A glutamate on one of the target's strands stands out at this site, ringed by arginine and lysine side chains from the binder. The target is an archaeal polymerase beta nucleotidyltransferase domain-containing protein, and its partner is a 63-residue minibinder. Every structure here is predicted, and every binding outcome is inferred from those models rather than measured.

Target sequence: MERVKYKIISIDELERAITNISKNHDEILLCYLYGSYVSGNKTEFSDIDIGIFLDNAFKKHYLYQVELSLEIEKEFDNKIEIDLCILNEATPRFLYNVIKSGQNIYSKEKKIQYEYEIRILYYYLDIKPMLDMYDKITIMEALKN

Starting binder: SEEKRLLIRKIRRFGVKYAEAERNGTRRGYTPELRRQKVANIIDALVKLGAFDEALQVLEALQ

Co-folded model of the target and the binder:
């Protein structure tokens, strides 16, 4: 079987679906859209890349990402494909890129969003020199072989 | 059931994406250690659901 064609949806449609789902998910604090749907390069073959920031007190089971992704897809008759990342577990560089290049599409409270984004920016600035050195070393190792 | 089929399909899809990221060294937002744990959990879930072909597909994506 070749490539699957997905329904192309608007960001507004996705925002409404996430808001509806969040009514039964108190653990969801923030949701960000990133990747091709934000960059304008989306196609009928594009996943919808979203990042979800959860309440740290919430104890998720290991299939939570799958189940939440399916719940979102059901809102669109299973005609879309969600690629969901739990931001609580993500690396600092990834979080920085999501905040800088992505779009917030859900906030339980605006204050939560501002505090989160400020914390990610400071965290990234503290470790950016180390991350840049690591990338340089990795590239140098690849070039040796 | 249709719900079980959708669940298995989605679990497999996450598994393949994590396995490919592990094989290629690409970033999917997680550390390699967490990504490997997620792949292992996904294979376990597929086996418990009787989705052995899908579990093999995830394992094959690691190569």
């Amino acid at each position: 079987m070749e490539r699957v064609k997905y329904k192309i949806i608007s960001i507004d449609e996705l925002e409404r679906a996430i808001t509806n789902i969040s009514k039964n998910h108190d653990e969801i604090l923030l949701c960000y859209l990133y990747g091709s749907y934000v960059s304008g390069n989306k196609t009928e073959f594009s996943d919808i890349d979203i990042g979800i920031f959860l309440d740290n007190a919430f104890k998720k089971h290991y299939l939570y990402q799958v189940e939440l992704s399916l719940e979102i897809e059901k809102e669109f008759d299973n005609k879309i494909e969600i690629d969901l990342c739990i931001l609580n577990e993500a690396t600092p560089r990834f979080l920085y890129n999501v905040i800088k290049s992505g779009q917030n599409i859900y906030s339980k409270e605006k204050k939560i969003q501002y505090e989160y984004e400020i914390r990610i920016l400071y965290y990234y600035l503290d470790i950016k020199p180390m991350l840049d050195m690591y990338d340089k070393i990795t590239i140098m190792e690849a070039l040796k072989n | 059931s249709e719900e079980k089929r959708l669940l298995i399909r989605k679990i497999r899809r996450f598994g393949v994406k994590y396995a490919e990221a592990e094989r290629n060294g690409t970033r999917r937002g997680y550390t390699p250690e967490l990504r490997r744990q997620k792949v292992a959990n996904i294979i376990d879930a597929l086996v418990k659901l009787g989705a052995f072909d899908e579990a093999l597909q995830v394992l094959e994506a690691l190569q």

That glutamate is target Glu81, which forms an acidic patch with Asp47, Glu73 and Asp83. Beside it, a target helix presents the largely nonpolar Tyr62, Leu63, Val66 and Leu70. The binder's first helix spans both surfaces, its loop runs past target Glu89 and Thr91, and its second helix reaches back to target Tyr62.

## Trial 1: Leu7Met

Binder Leu7, on the first helix, rests against target Leu70. With Leu7Met, predicted binding is unchanged, and the starting design remains the baseline. Methionine keeps the same contact, suggesting that either greasy side chain serves here.

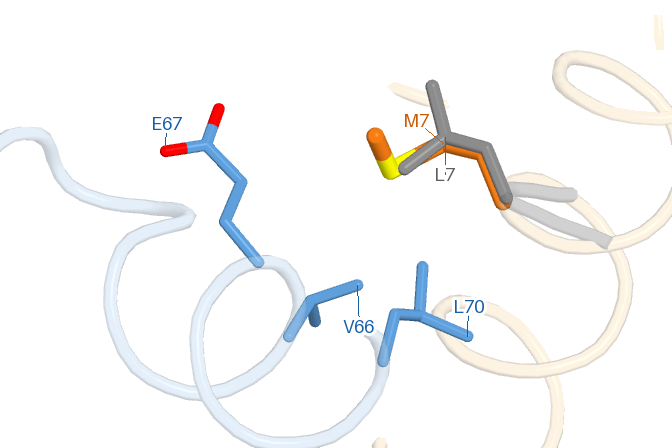
Leu7Met beside target Val66, Glu67 and Leu70, with the old side chain gray, the new one orange and target residues blue. Dashes in these pictures mark polar contacts in a single prediction; the description keeps to bonds found in a majority of the models.

## Trial 2: Lys10Tyr + Lys17Arg

Both lysines sit on the first helix. Lys10 lies across target Val66 and Leu70, forms salt bridges with Glu73 and Glu81, and hydrogen-bonds to the Ile82 backbone, while Lys17 pairs with target Asp47. The variant scores far below the baseline. It cannot be placed reliably on the target, so there are no new contacts to read. Losing the charge of Lys10 is the likelier cause, though the edits are not separated.

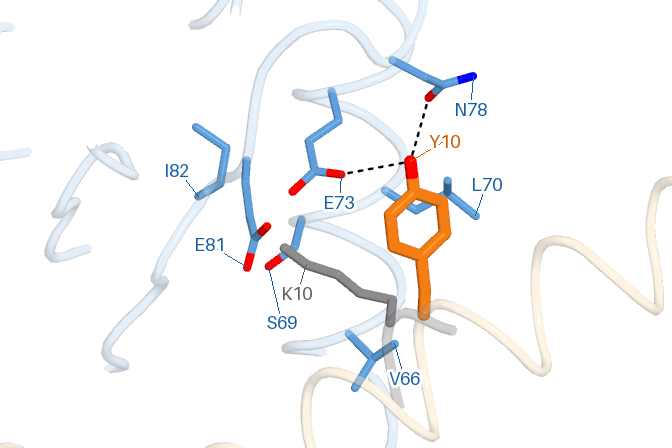
Lys10Tyr with target Val66, Leu70, Glu73, Glu81 and Ile82.

## Trial 3: Tyr30Lys

In the binder's loop, Tyr30 lies against target Cys85, Glu89 and Ala90 and hydrogen-bonds to Gln65 and the Ile86 backbone. Predicted binding is greatly reduced with lysine. The new residue meets target Glu89 and the Asn88 backbone, while binder Leu7 and Phe14 lose packing. The edit probably shifts how the whole binder sits.

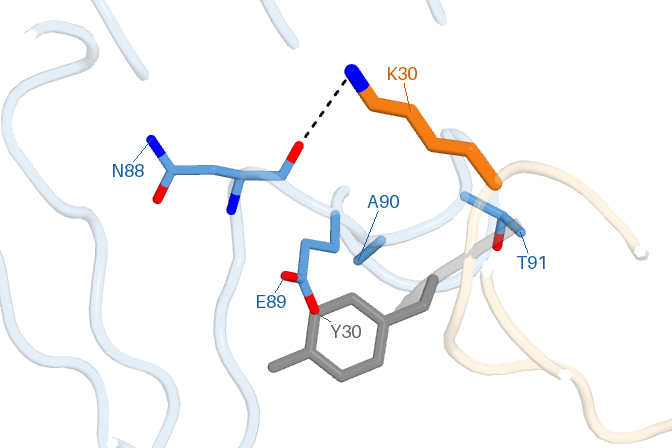
Tyr30Lys near target Asn88, Glu89, Ala90 and Thr91, with the old binder laid onto the new pose.

## Trial 4: Arg9Thr + Lys38His

Arg9, on the first helix, pairs with target Glu81. Lys38, on the second, pairs with target Glu89 and hydrogen-bonds to Gln65. This variant is predicted to bind much worse. Thr9 finds no lasting partner, His38 only grazes the lysine's former partners, and binder Arg13 loses its bridge to target Asp47. Shorter, largely uncharged side chains seem ill suited to these carboxylates, but either edit could dominate.

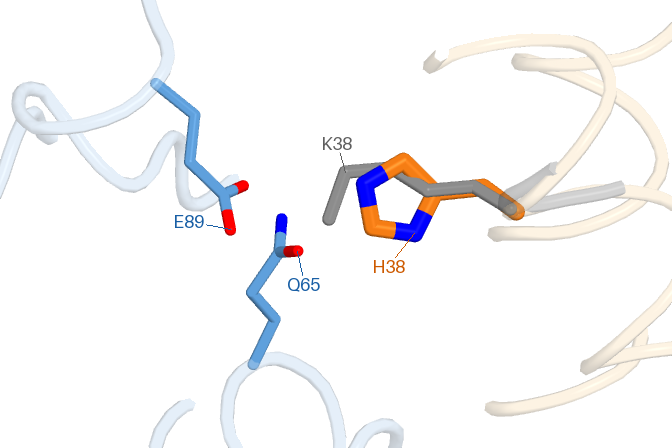
Lys38His with target Gln65 and Glu89.

## Trial 5: Ile11Phe + Arg27Asn

Ile11, on the first helix, sits against target Leu63 and Val66, while loop residue Arg27 has no regular partner. The pair scores below the baseline. Phe11 keeps the same neighbours and Asn27 brushes target Thr91, but binder Phe14 shifts its contacts and Ala45 loses target Tyr62. The larger ring may crowd this patch, although the loop edit could contribute.

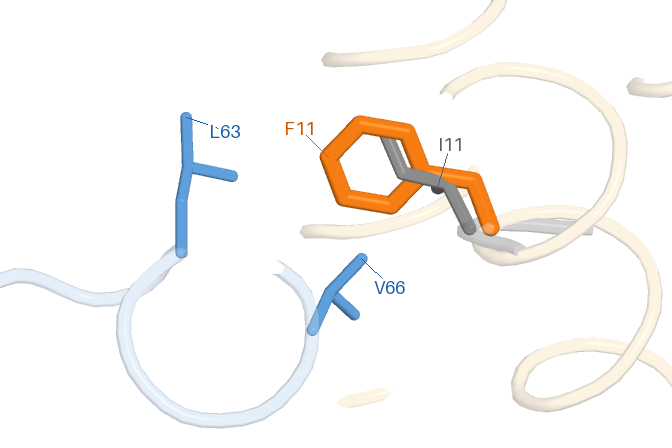
Ile11Phe with target Leu63 and Val66.

## Trial 6: Arg13Asn + Tyr18His

On the first helix, Arg13 bridges target Asp47 and Glu81 and hydrogen-bonds to Tyr6, while Tyr18 hydrogen-bonds to target Gln65. Predicted binding is sharply reduced. Asn13 hardly reaches Glu81, His18 makes no consistent contact, and binder Arg9 loses its salt bridge as Phe14 sheds some packing. Lost reach at one or both positions plausibly loosens the helix's hold.

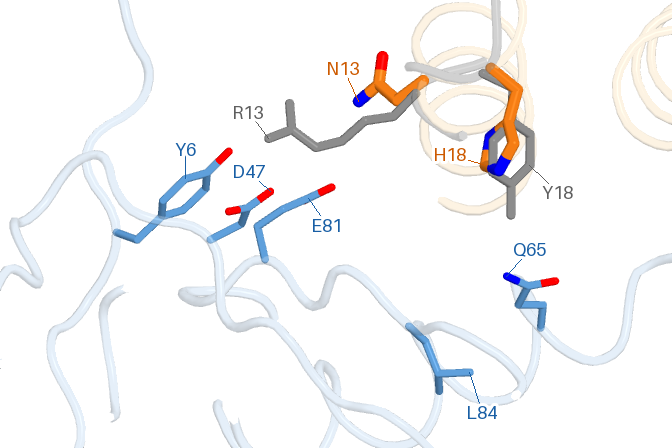
Arg13Asn + Tyr18His with target Tyr6, Asp47, Gln65 and Glu81.

## Trial 7: Arg27Ser + Tyr30Val

These loop edits replace the unengaged Arg27 and the tyrosine that lies on target Cys85, Glu89 and Ala90. The variant is predicted to bind better, and both edits pass into the baseline. Ser27 stays unengaged and Val30 only skims target Glu89 and Thr91. Elsewhere, binder Glu3 gains a salt bridge to target Lys74, and binder Lys17 settles against target Asp83. The local contacts do not explain the gain; perhaps a less bulky loop lets the first helix seat better.

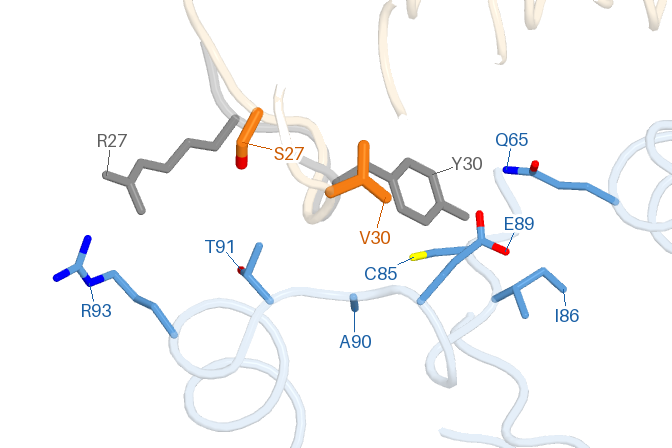
Arg27Ser + Tyr30Val with target Gln65, Cys85, Glu89, Ala90 and Thr91.

## Trial 8: Arg28Ala + Ala45Met

Loop residue Arg28 pairs with target Asp83, and Ala45, on the second helix, fits against target Tyr62 and Leu63. The result scores below the new baseline. Met45 keeps those neighbours, but Ala28 loses Asp83, and the salt bridges from binder Glu3 and Lys17 also disappear. The missing charge, the added bulk or both could be responsible.

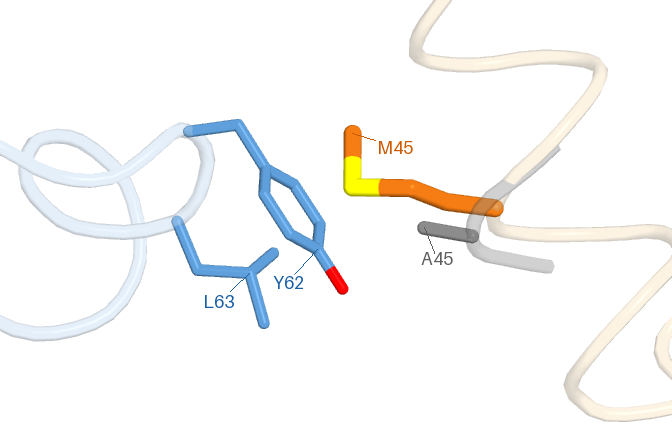
Ala45Met with target Tyr62 and Leu63.

## Trial 9: Leu6Glu + Ala45Gly

Leu6, on the first helix, just brushes target Leu70 and Asn78, while the Ala45 methyl meets target Tyr62 and Leu63. Predicted binding is reduced. Glu6 remains peripheral, and Gly45 keeps only a faint contact with Tyr62. Glycine removes packing and tends to destabilize helices, and a glutamate may be unwelcome near an acidic surface, so both edits are suspects.

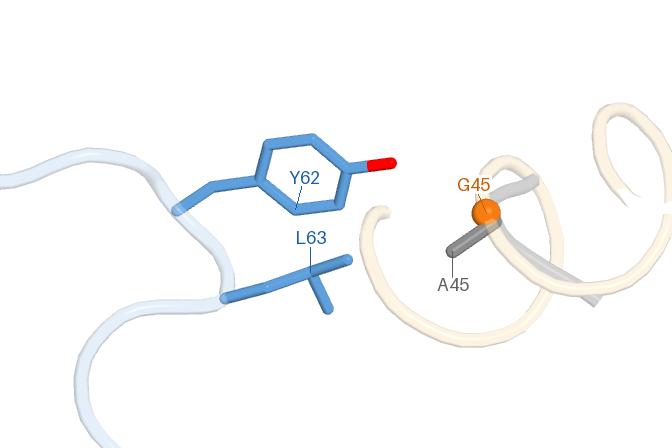
Ala45Gly with target Tyr62 and Leu63.

## Trial 10: Ile42Phe

Ile42, on the binder's second helix, makes no consistent contact with the target. With phenylalanine, predicted binding is improved, and the edit joins the baseline. The ring reaches target Leu63 and Val66, which binder Ile11 also touches. Its extra reach probably buries more of this nonpolar patch.

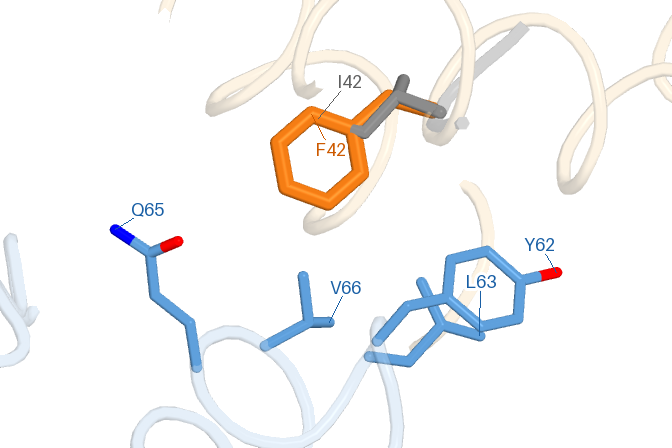
Ile42Phe with target Tyr62, Leu63, Gln65 and Val66.

## Trial 11: Phe14Tyr

Phe14, on the first helix, nestles among target Gln65, Val66, Ser69 and Leu84. Tyrosine scores level with the baseline and is not kept. It retains most of the ring's packing and adds hydrogen bonds to target Ser69 and the Leu84 backbone. These may only repay the cost of taking a hydroxyl out of water.

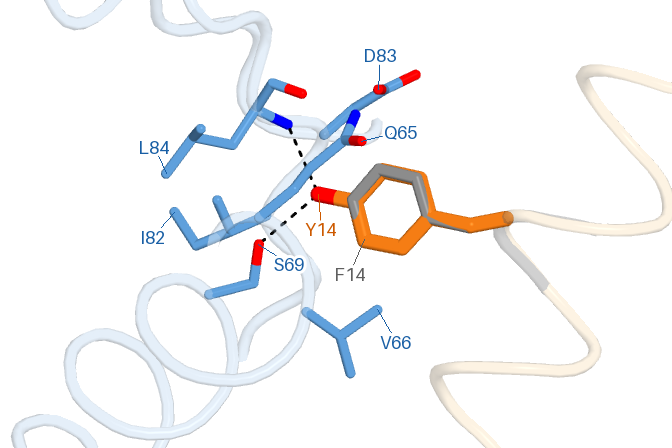
Phe14Tyr with target Gln65, Val66, Ser69, Asp83 and Leu84.

## Trial 12: Leu7Phe

Binder Leu7 still leans on target Leu70. Phenylalanine leaves predicted binding unchanged, so leucine stays. The ring spreads over target Leu63, Val66, Glu67 and Leu70. Taken with the methionine result, this suggests a tolerant position where broader contact adds little.

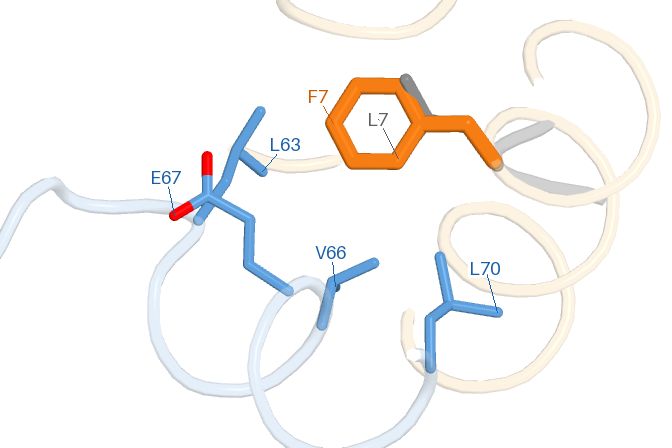
Leu7Phe with target Leu63, Val66, Glu67 and Leu70.

## Trial 13: Phe14Tyr + Lys17Gln

Binder Phe14 sits between the target helix and target Leu84, while Lys17 pairs with target Asp47 and lies against Asp83. The variant scores about the same, and the baseline stands. Tyr14 hydrogen-bonds to target Ser69 and the Ile82 and Leu84 backbones, while Gln17 scarcely meets either aspartate. Since tyrosine alone is neutral, the Lys17 salt bridge looks dispensable here.

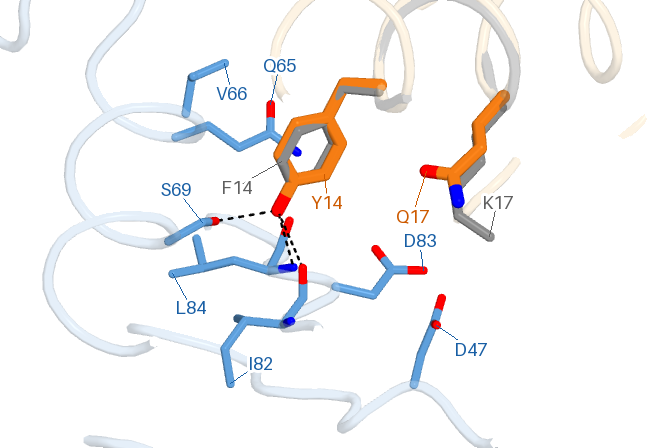
Phe14Tyr + Lys17Gln with target Asp47, Ser69, Ile82, Asp83 and Leu84.

## Trial 14: Leu6Phe + Asn41Asp

Leu6 lies at the rim near target Leu70 and Asn78, and Asn41, on the second helix, touches target Tyr62. Predicted binding is unchanged, and neither edit is carried forward. Phe6 now rests on Asn78, and Asp41 keeps the Tyr62 contact. A rim contact and a swap between similar shapes probably both matter little, though opposing effects could cancel.

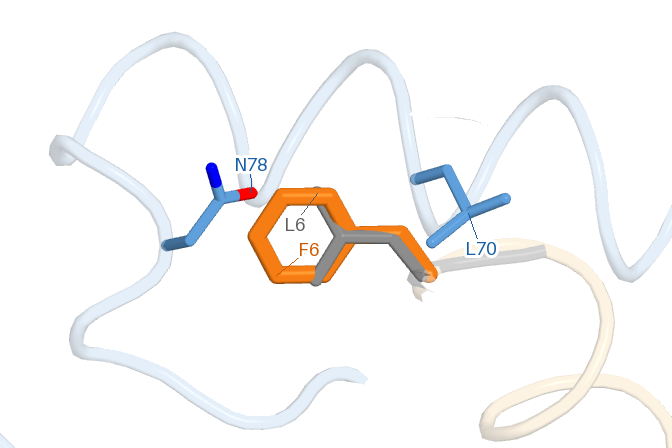
Leu6Phe with target Leu70 and Asn78.

## Trial 15: Phe14Lys

Lysine replaces the binder ring held among target Gln65, Val66, Ser69 and Leu84. The variant is predicted to bind far worse. Lys14 pairs with target Asp83 and hydrogen-bonds to the Leu84 backbone, but of the ring's packing partners it keeps only Val66. With phenylalanine and tyrosine both tolerated, the pocket appears to need aromatic bulk that a salt bridge cannot replace.

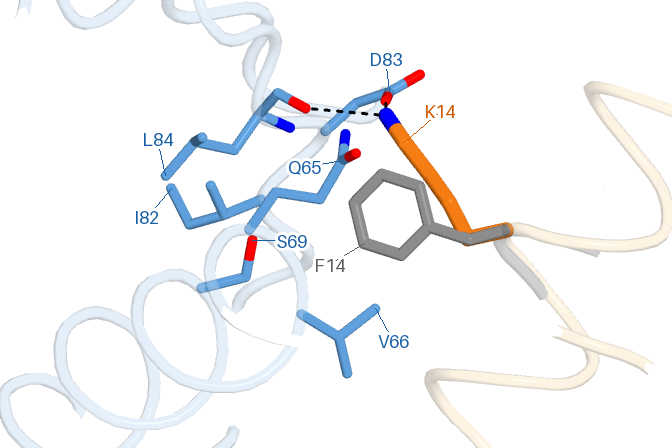
Phe14Lys with target Gln65, Val66, Ser69, Asp83 and Leu84.

## Trial 16: Arg13Lys + Val30Lys

Binder Arg13 bridges target Asp47 and Glu81, and Val30 now rests on target Glu89. Together the lysines score below the baseline. Lys13 keeps both bridges and hydrogen-bonds to target Tyr6, while Lys30 pairs with Glu89 and bonds to the target's Ile86 backbone. These contacts do not explain the loss. Suspicion falls on Lys30, which also scored poorly when it alone replaced tyrosine.

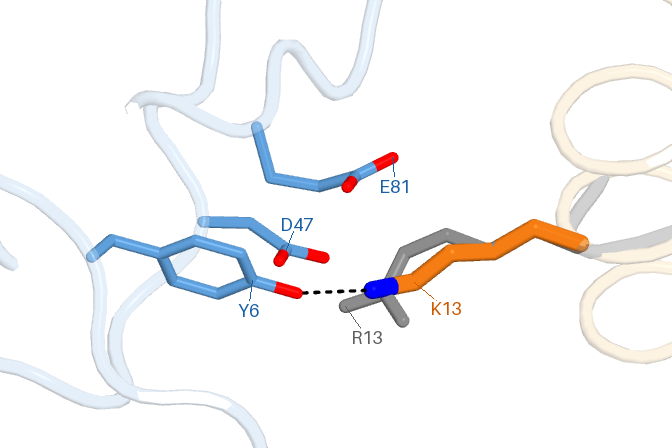
Arg13Lys with target Tyr6, Asp47 and Glu81.

## Trial 17: Arg13Phe

This edit puts an uncharged ring in place of the arginine that pairs with target Asp47 and Glu81. Predicted binding is unchanged, and the baseline keeps arginine. Phe13 lies against target Asp47, Glu81 and Asp83, so packing apparently makes up for the lost salt bridges. Size may matter more than charge here, which would fit the poor score of the variant carrying Asn13.

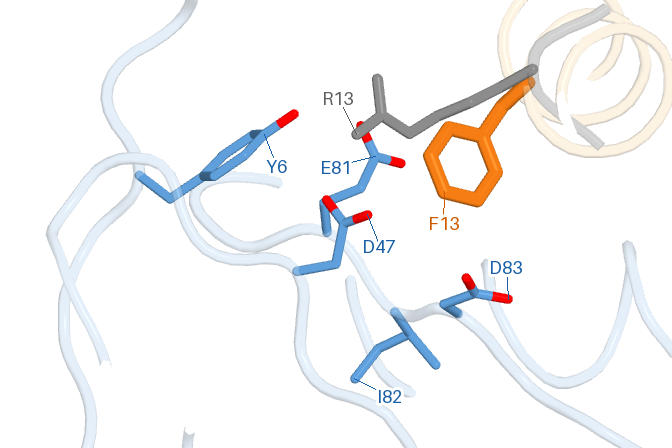
Arg13Phe with target Tyr6, Asp47, Glu81 and Asp83.

## The resulting design

The best design is that of trial 10, carrying Arg27Ser + Tyr30Val + Ile42Phe. It scores far above the start, and its interface is modelled with confidence.

Final binder: SEEKRLLIRKIRRFGVKYAEAERNGTSRGVTPELRRQKVANFIDALVKLGAFDEALQVLEALQ

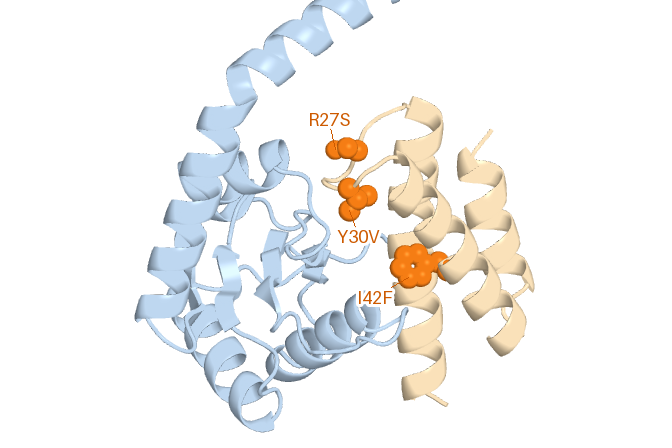
The whole final complex, with the target pale blue, the binder pale orange and the side chains of binder Ser27, Val30 and Phe42 as orange spheres.

## What this target wants

The predictions favor a nonpolar core against the target helix: an aromatic ring at binder position 14, and phenylalanine at 42 to cover target Leu63 and Val66. Position 7 accepts leucine, methionine or phenylalanine. Isoleucine at 11 and alanine at 45 look preferable to the alternatives tried, though those came only in paired edits.

Around that core, they favor long, positive side chains facing the target's carboxylates. Binder Lys10 meets target Glu73 and Glu81, and binder Arg9, Arg28 and Lys38 meet target Glu81, Asp83 and Glu89, respectively; this evidence also comes from paired edits. Charge seems less important at position 13, where a large ring serves, and at 17, where glutamine is tolerated. In the loop, valine at 30 is favored together with serine at 27.

The predictions argue against lysine at 14 or 30, and against shortening Arg13 and Tyr18 together. Even on this acidic surface, a new salt bridge is not enough to improve predicted binding, and it is a poor trade for the aromatic ring at position 14.